Biochemist: The surface our antibody Fv covers on this bacterial GIY-YIG domain-containing protein spans a strand, neighbouring helices and loops, with a hydrophobic patch flanked by charged side chains.

The target sequence is: MKEPAIYILTNPSHSTLYIGVTSNLAQRIDQHKKKLCNGFSRKYNCTKLVYFESFETMYEAICREKQLKSGSRKKKIQLIEGLNPNWDDLSTLSLS

The starting binder is: VH: QVQLQESGPGLVKPSETLSLTCTVSGFSVLFYYLHWVRQAPGKGLEWLGVIGFLGRTRYNTPFTSRLTISVDTSKNQFSLKLSSVTAADTAVYYCAREQTDAFDHWGQGTLVTVSS VL: EIVLTQSPDFQSVTPKEKVTITCRASQSVGSDLHWYQQKPDQSPKLLIKHASTLQSGIPSRFSGSGSGTDFTLTINSLEAEDAATYYCQQSYSYPLTFGQGTKLEIK

Folding the sequences together gives this model.
Amino acid sequence: MKEPAIYILTNPSHSTLYIGVTSNLAQRIDQHKKKLCNGFSRKYNCTKLVYFESFETMYEAICREKQLKSGSRKKKIQLIEGLNPNWDDLSTLSLS
Amino acid sequence: QVQLQESGPGLVKPSETLSLTCTVSGFSVLFYYLHWVRQAPGKGLEWLGVIGFLGRTRYNTPFTSRLTISVDTSKNQFSLKLSSVTAADTAVYYCAREQTDAFDHWGQGTLVTVSS
Amino acid sequence: EIVLTQSPDFQSVTPKEKVTITCRASQSVGSDLHWYQQKPDQSPKLLIKHASTLQSGIPSRFSGSGSGTDFTLTINSLEAEDAATYYCQQSYSYPLTFGQGTKLEIK
């Protein structure tokens, strides 16, 4: 089943927040867990997945991505720290 | 289509553990924040807690010592256990999905009565 | 903990009239305030999210406004089917909290 989603990546110091969108969240998390996303990590030094949010359609996910990119850093931090206050790497999530 | 359905015993004895399961379809429990909310007869809505990514939880303050929320990804279910129940725990229990900060889908609710 | 206080607790209203329900937060919640409708023996239903965004499928006679601590739900031309209890809920910080509810009845 496809899982359209947005996700937030950050660097080790948490100074950079990168917002991405995917048509298949499970596949994207698995790729990140296996470190198959080398170009993305190299370019932005963003290796830590700290937040994601799923949608029923890519249209909704893209709309949310645009909203968050135009929004404040404070809002993004609030979303992250809701259930990830320590900014742990969520890519360790086991998919079944 | 998105659906949530609560199930579990409708009668629980005082001091025992209330245990409920929410079975979902149309989405994966792995990728959404999922909540339990209850409503005592004739009363308002009370948020109990949430389970999110990696099985992380937050519980409402009065319940931190008695409440456990867990997820079973293989069955696409999440569950509630409330220990040491009293008559004050008699309520309709709802499971709900969070979408963009709000509860966009709710189960039908199940009444749990705590009585001898 | 953020306490949400709704006003009034109860209101008896004539059809086609405008109804206003308020929700006051004990501290600022920004726009992270949502409204639900609950009819007797039914689950709550999301009406408005983020103070003013109408949920898909909800009639346009419902609207929301406010930010910070003071929020309003408005039903512009009340219909008989709108008899229900209405709750506000904040998602600004844990623990998540609901208002005590506002019961609307039809005269």

Structural biologist: All structures and binding effects here are computed estimates that would need confirming by experiment. H: and L: mark the binder's heavy and light chains, and target residues have no prefix. Numbering is sequential along each chain.

Biochemist: L:Y94, in CDR-L3, rests against G82. Does Y to N at position L:94 make the association less stable?

Structural biologist: Yes, it is predicted to be less stable, so the start remains the running best. No reliable pose emerges, but asparagine may be too small to cover the helix surface that glycine leaves exposed.

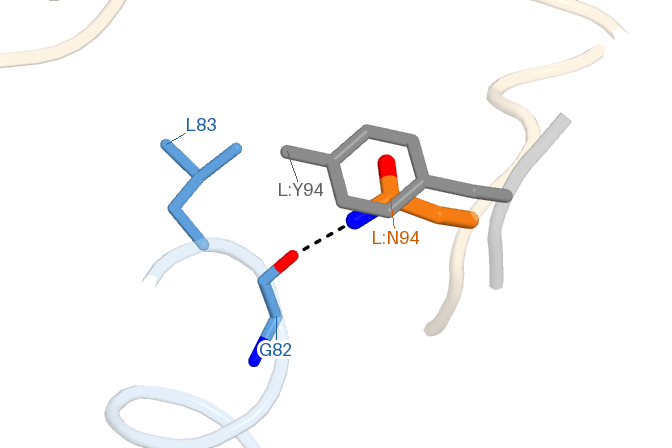
Y to N at position L:94 near G82 and L83, with the old side chain gray, the new one orange and target residues blue. Throughout, dashed lines are the polar contacts of just the one model drawn; the text counts only contacts that most of the models share.

Biochemist: L:D32, in CDR-L1, forms a salt bridge with K75. Following D to G at position L:32, how does the binder compare with the running best?

Structural biologist: It is predicted to bind worse. Its placement is uncertain, though glycine has no charge to offer the lysine.

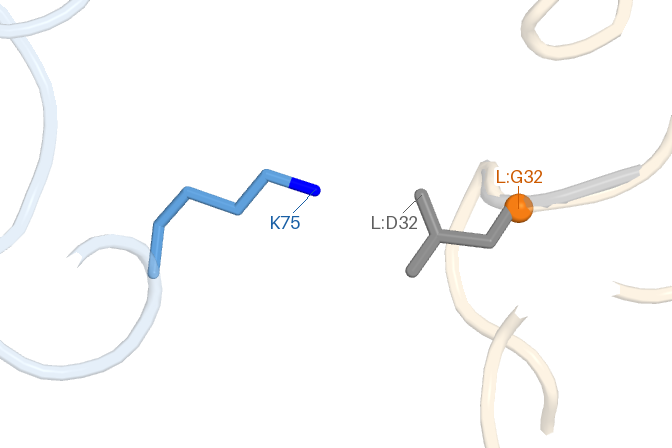
D to G at position L:32 near K75, overlaid on the earlier design's pose.

Biochemist: H:R56, in CDR-H2, touches L83, hydrogen-bonds to N84 and forms a salt bridge with D88. How does R to E at position H:56 fare?

Structural biologist: Worse, by prediction, and without a dependable pose. An acid would probably repel D88, which the arginine attracts.

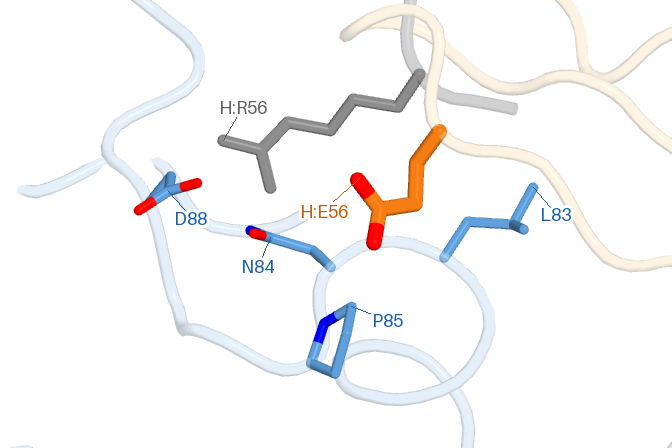
R to E at position H:56 near L83, N84 and D88.

Biochemist: H:L54, in the same loop, lies against L90 and L93. With L to F at position H:54, should we expect improvement?

Structural biologist: Yes, improvement is expected, and this design becomes the running best. Phenylalanine keeps both leucines and also reaches F52, S94 and L95. The larger ring seems to fill the hydrophobic patch better, although H:R56 loses its packing against D88.

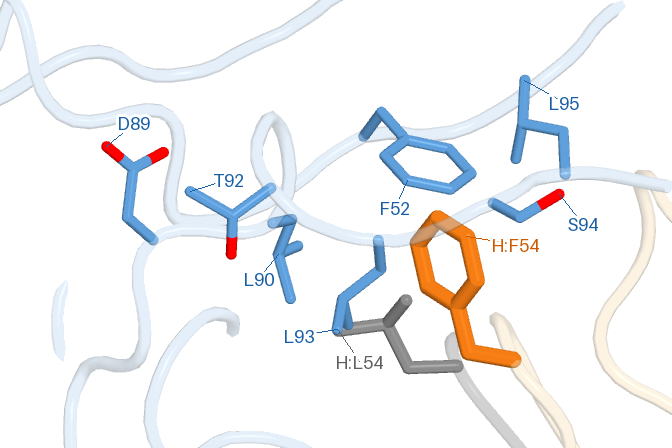
L to F at position H:54 among F52, L90, L93, S94 and L95.

Biochemist: H:R56 still bonds with N84 and D88, and here with the L83 backbone too. Does R to H at position H:56 strengthen, weaken or preserve binding?

Structural biologist: It weakens it greatly, by this estimate. The geometry is unresolved, but histidine is shorter and mostly neutral, so it is unlikely to sustain the salt bridge.

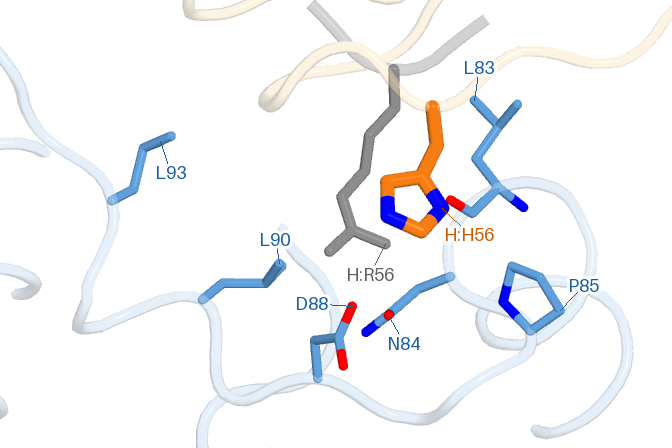
R to H at position H:56 near L83, N84 and D88.

Biochemist: Say whether Y to F at position L:94, where the tyrosine meets G82, raises binding.

Structural biologist: It doesn't; predicted binding falls sharply, with no trustworthy pose. Only the hydroxyl is removed, which suggests that it matters, but the G82 contact doesn't explain why.

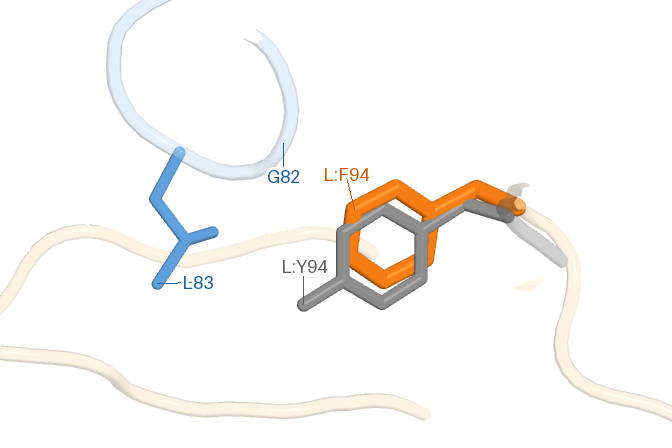
Y to F at position L:94 near G82 and L83, overlaid on the earlier design's pose.

Biochemist: H:F53, in CDR-H2, contacts F52, L83, N84 and L90. Does F to L at position H:53 destabilize the association?

Structural biologist: No, the modelled association becomes more stable, and the mutation joins H:F54 in the running best. Leucine keeps F52, L83 and L90. Nearby, H:Y33 gains F52 and E53, and H:F54 gains I29, while H:T100 loses a backbone hydrogen bond with E53. A smaller hydrophobic residue may let its neighbours settle closer.

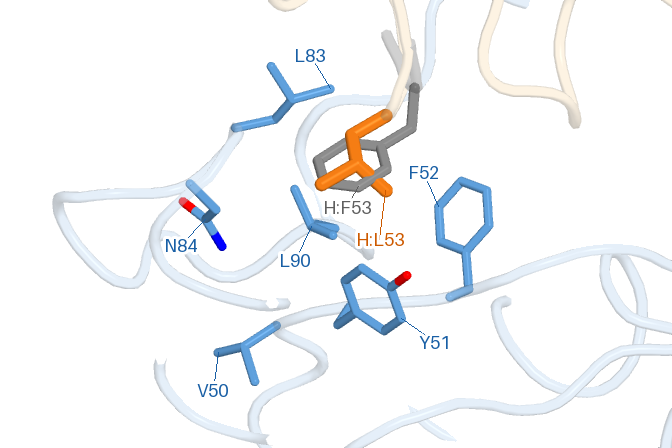
F to L at position H:53 among F52, L83, N84 and L90.

Biochemist: L:Y94 still sits on G82. After Y to V at position L:94, how does binding compare with the running best?

Structural biologist: It is computed to be far worse, and the binder cannot be placed reliably. As with asparagine and phenylalanine, the substitute may lack a useful combination of ring and hydroxyl.

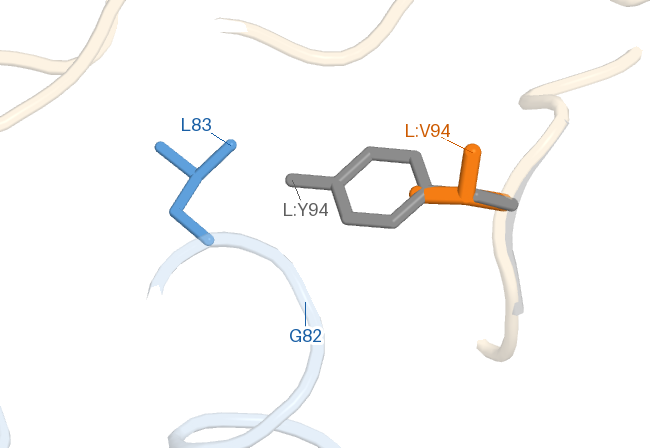
Y to V at position L:94 near G82 and L83, overlaid on the earlier design's pose.

Biochemist: How does D to I at position L:32 fare, replacing the aspartate paired with K75?

Structural biologist: Far worse in the prediction, with no clear pose. Neither tiny glycine nor bulky isoleucine serves, which points to the negative charge as the useful feature.

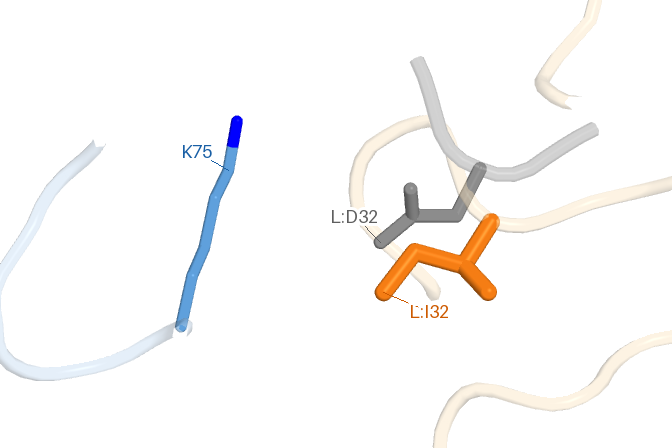
D to I at position L:32 near K75.

Biochemist: H:T100, in CDR-H3, leans on R64. Should we expect T to I at position H:100 to improve the binder?

Structural biologist: No, expect a steep decline. The new contacts are uncertain, but trading a hydroxyl for hydrocarbon bulk may suit this charged neighbourhood poorly.

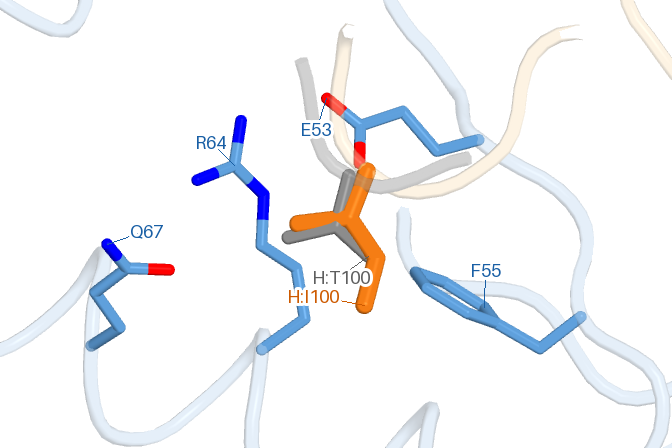
T to I at position H:100 near E53, F55, R64 and Q67.

Biochemist: H:R56 now lies along L83, D88 and L90, with its polar bonds intact. What is your estimate for R to S at position H:56?

Structural biologist: Much weaker predicted binding, and no settled pose. Serine can hydrogen-bond, but it is uncharged and probably too short to reach arginine's partners.

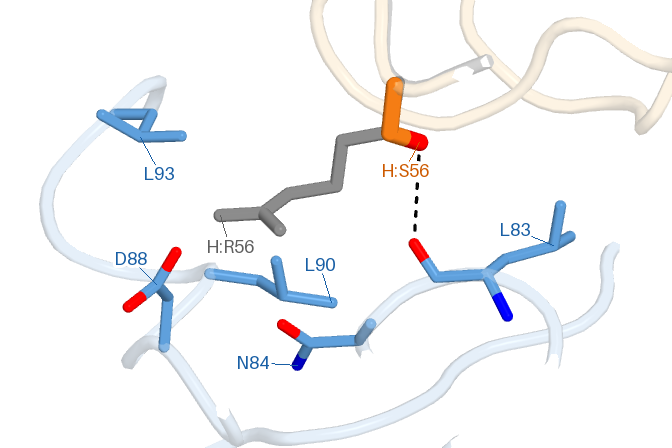
R to S at position H:56 near L83, N84, D88 and L90.

Biochemist: H:F54 nestles among I29, F52, L90, L93, S94 and L95. Say whether F to Q at position H:54 raises binding.

Structural biologist: It doesn't; it lowers predicted binding. Glutamine retains F52, L93 and L95 but loses the rest. A flexible polar chain presumably covers this oily patch less well than a ring.

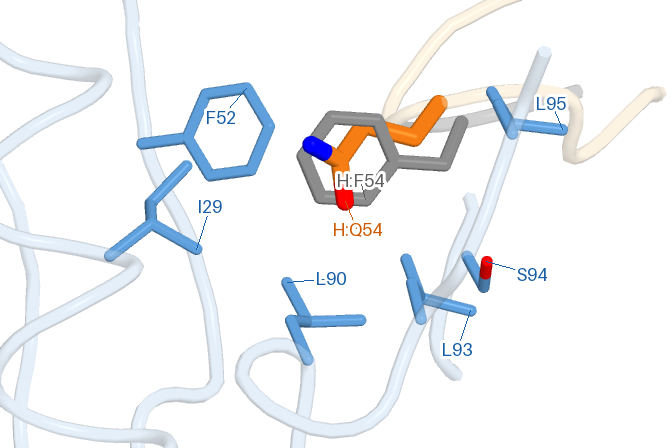
F to Q at position H:54 among I29, F52, L90, L93 and L95.

Biochemist: Does F to E at position H:54, taking the ring from that same patch, make the association less stable?

Structural biologist: Yes, far less stable, as modelled. Glutamate touches only L93 and L95, and H:Y33 loses F52 and E53. Since similarly sized glutamine costs less, the extra penalty probably comes from putting a charge among hydrophobic residues.

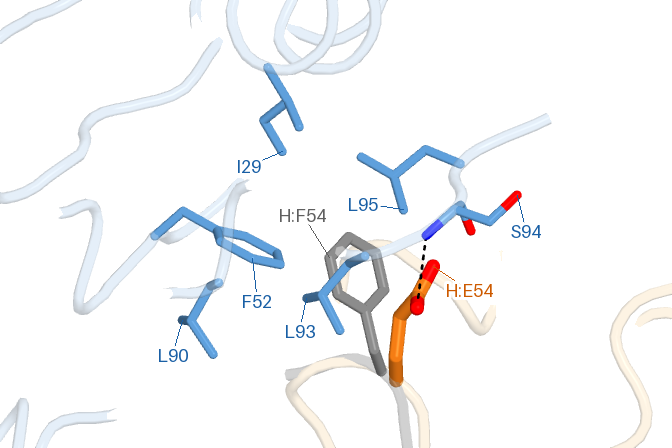
F to E at position H:54 among I29, F52, L90, L93 and L95.

Biochemist: R to T at position H:56 replaces the arginine bonded to L83, N84 and D88. How does that compare with the running best?

Structural biologist: It is predicted to bind far worse. No convincing arrangement emerges, but threonine, like serine, likely lacks the necessary reach and charge.

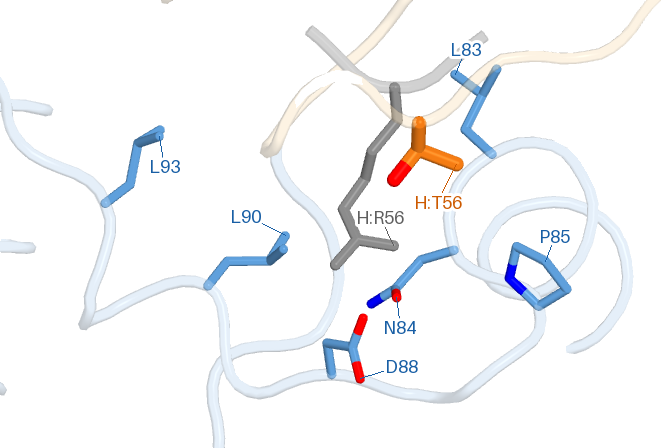
R to T at position H:56 near L83, N84 and D88.

Biochemist: H:Q99, in CDR-H3, hydrogen-bonds to the S54 backbone and touches F55. How does Q to E at position H:99 fare?

Structural biologist: Much worse, by computation, with its pose in doubt. Glutamate keeps the shape but cannot donate a hydrogen bond as the amide can, and nearby E56 and E60 may repel it.

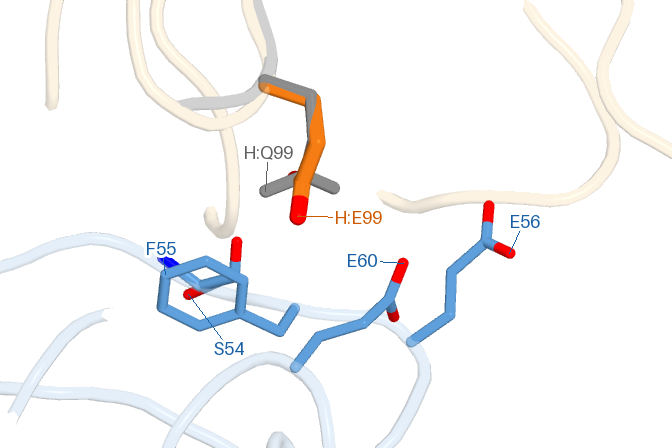
Q to E at position H:99 near S54, F55, E56 and E60, overlaid on the earlier design's pose.

Biochemist: H:D101, also in CDR-H3, forms salt bridges with R64 and K75 and lies near the like-charged E53. Should we expect improvement from D to E at position H:101?

Structural biologist: Yes, improvement is expected, and the mutation is carried forward. Glutamate keeps both bridges and adds packing against R64 and L79. L:H50 gains a hydrogen bond with Q67 and L:D32 now presses against K75, though L:Y92 loses a hydrogen bond to Q78. The extra methylene may move the charge clear of E53 while improving the fit.

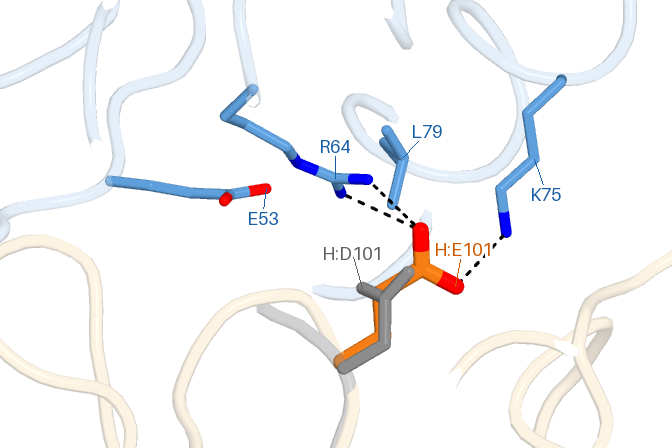
D to E at position H:101 among E53, R64, K75 and L79.

Biochemist: H:R56 keeps its bonds to L83, N84 and D88 in this running best. Say whether R to F at position H:56 raises binding.

Structural biologist: It doesn't; computed binding drops a long way. The ring touches L83, N84 and L93, and H:T100 gains F55, but arginine's hydrogen bonds and salt bridge are gone. Packing apparently cannot replace them.

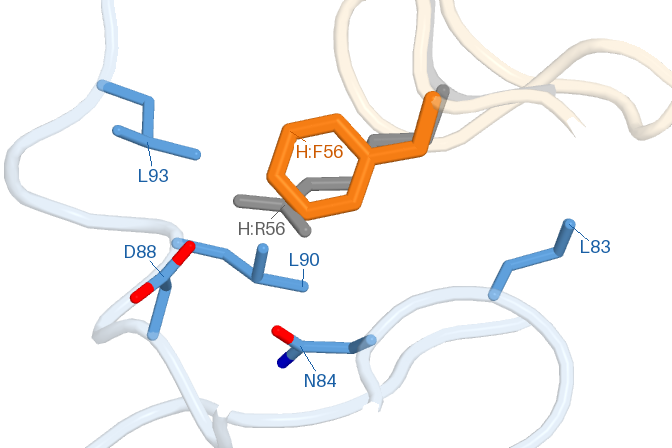
R to F at position H:56 near L83, N84, D88 and L93.

Biochemist: Which design is best overall?

Structural biologist: The one combining L to F at position H:54, F to L at position H:53 and D to E at position H:101. It is predicted to bind far better than the start, and its interface is modelled with confidence.

Its sequence is: VH: QVQLQESGPGLVKPSETLSLTCTVSGFSVLFYYLHWVRQAPGKGLEWLGVIGLFGRTRYNTPFTSRLTISVDTSKNQFSLKLSSVTAADTAVYYCAREQTEAFDHWGQGTLVTVSS VL: EIVLTQSPDFQSVTPKEKVTITCRASQSVGSDLHWYQQKPDQSPKLLIKHASTLQSGIPSRFSGSGSGTDFTLTINSLEAEDAATYYCQQSYSYPLTFGQGTKLEIK

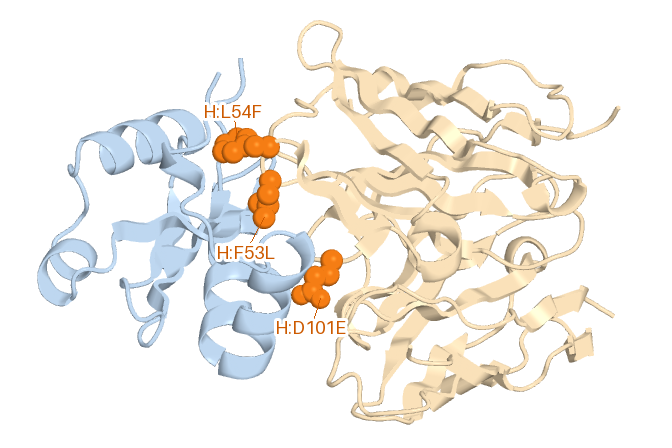
The whole final complex, with the target pale blue, the binder pale orange and side chains that differ from the start as orange spheres.

Biochemist: So what does this target want from a binder?

Structural biologist: On the hydrophobic patch around F52, L90 and L95, the predictions favor an aromatic ring at H:54 beside the smaller leucine at H:53. Around it they favor complementary charges of suitable length: arginine at H:56 for D88, N84 and the L83 backbone, glutamate at H:101 for R64 and K75, and aspartate at L:32 for K75. They also favor keeping glutamine at H:99 against the S54 backbone, threonine at H:100 beside R64, and tyrosine at L:94 over G82, though the reasons there are less certain.

They argue against polar or, especially, acidic residues at H:54, an acid at H:99, extra hydrophobic bulk at H:100, and giving up the salt bridges at H:56 or L:32. Even removing the hydroxyl of L:Y94 is predicted to be costly.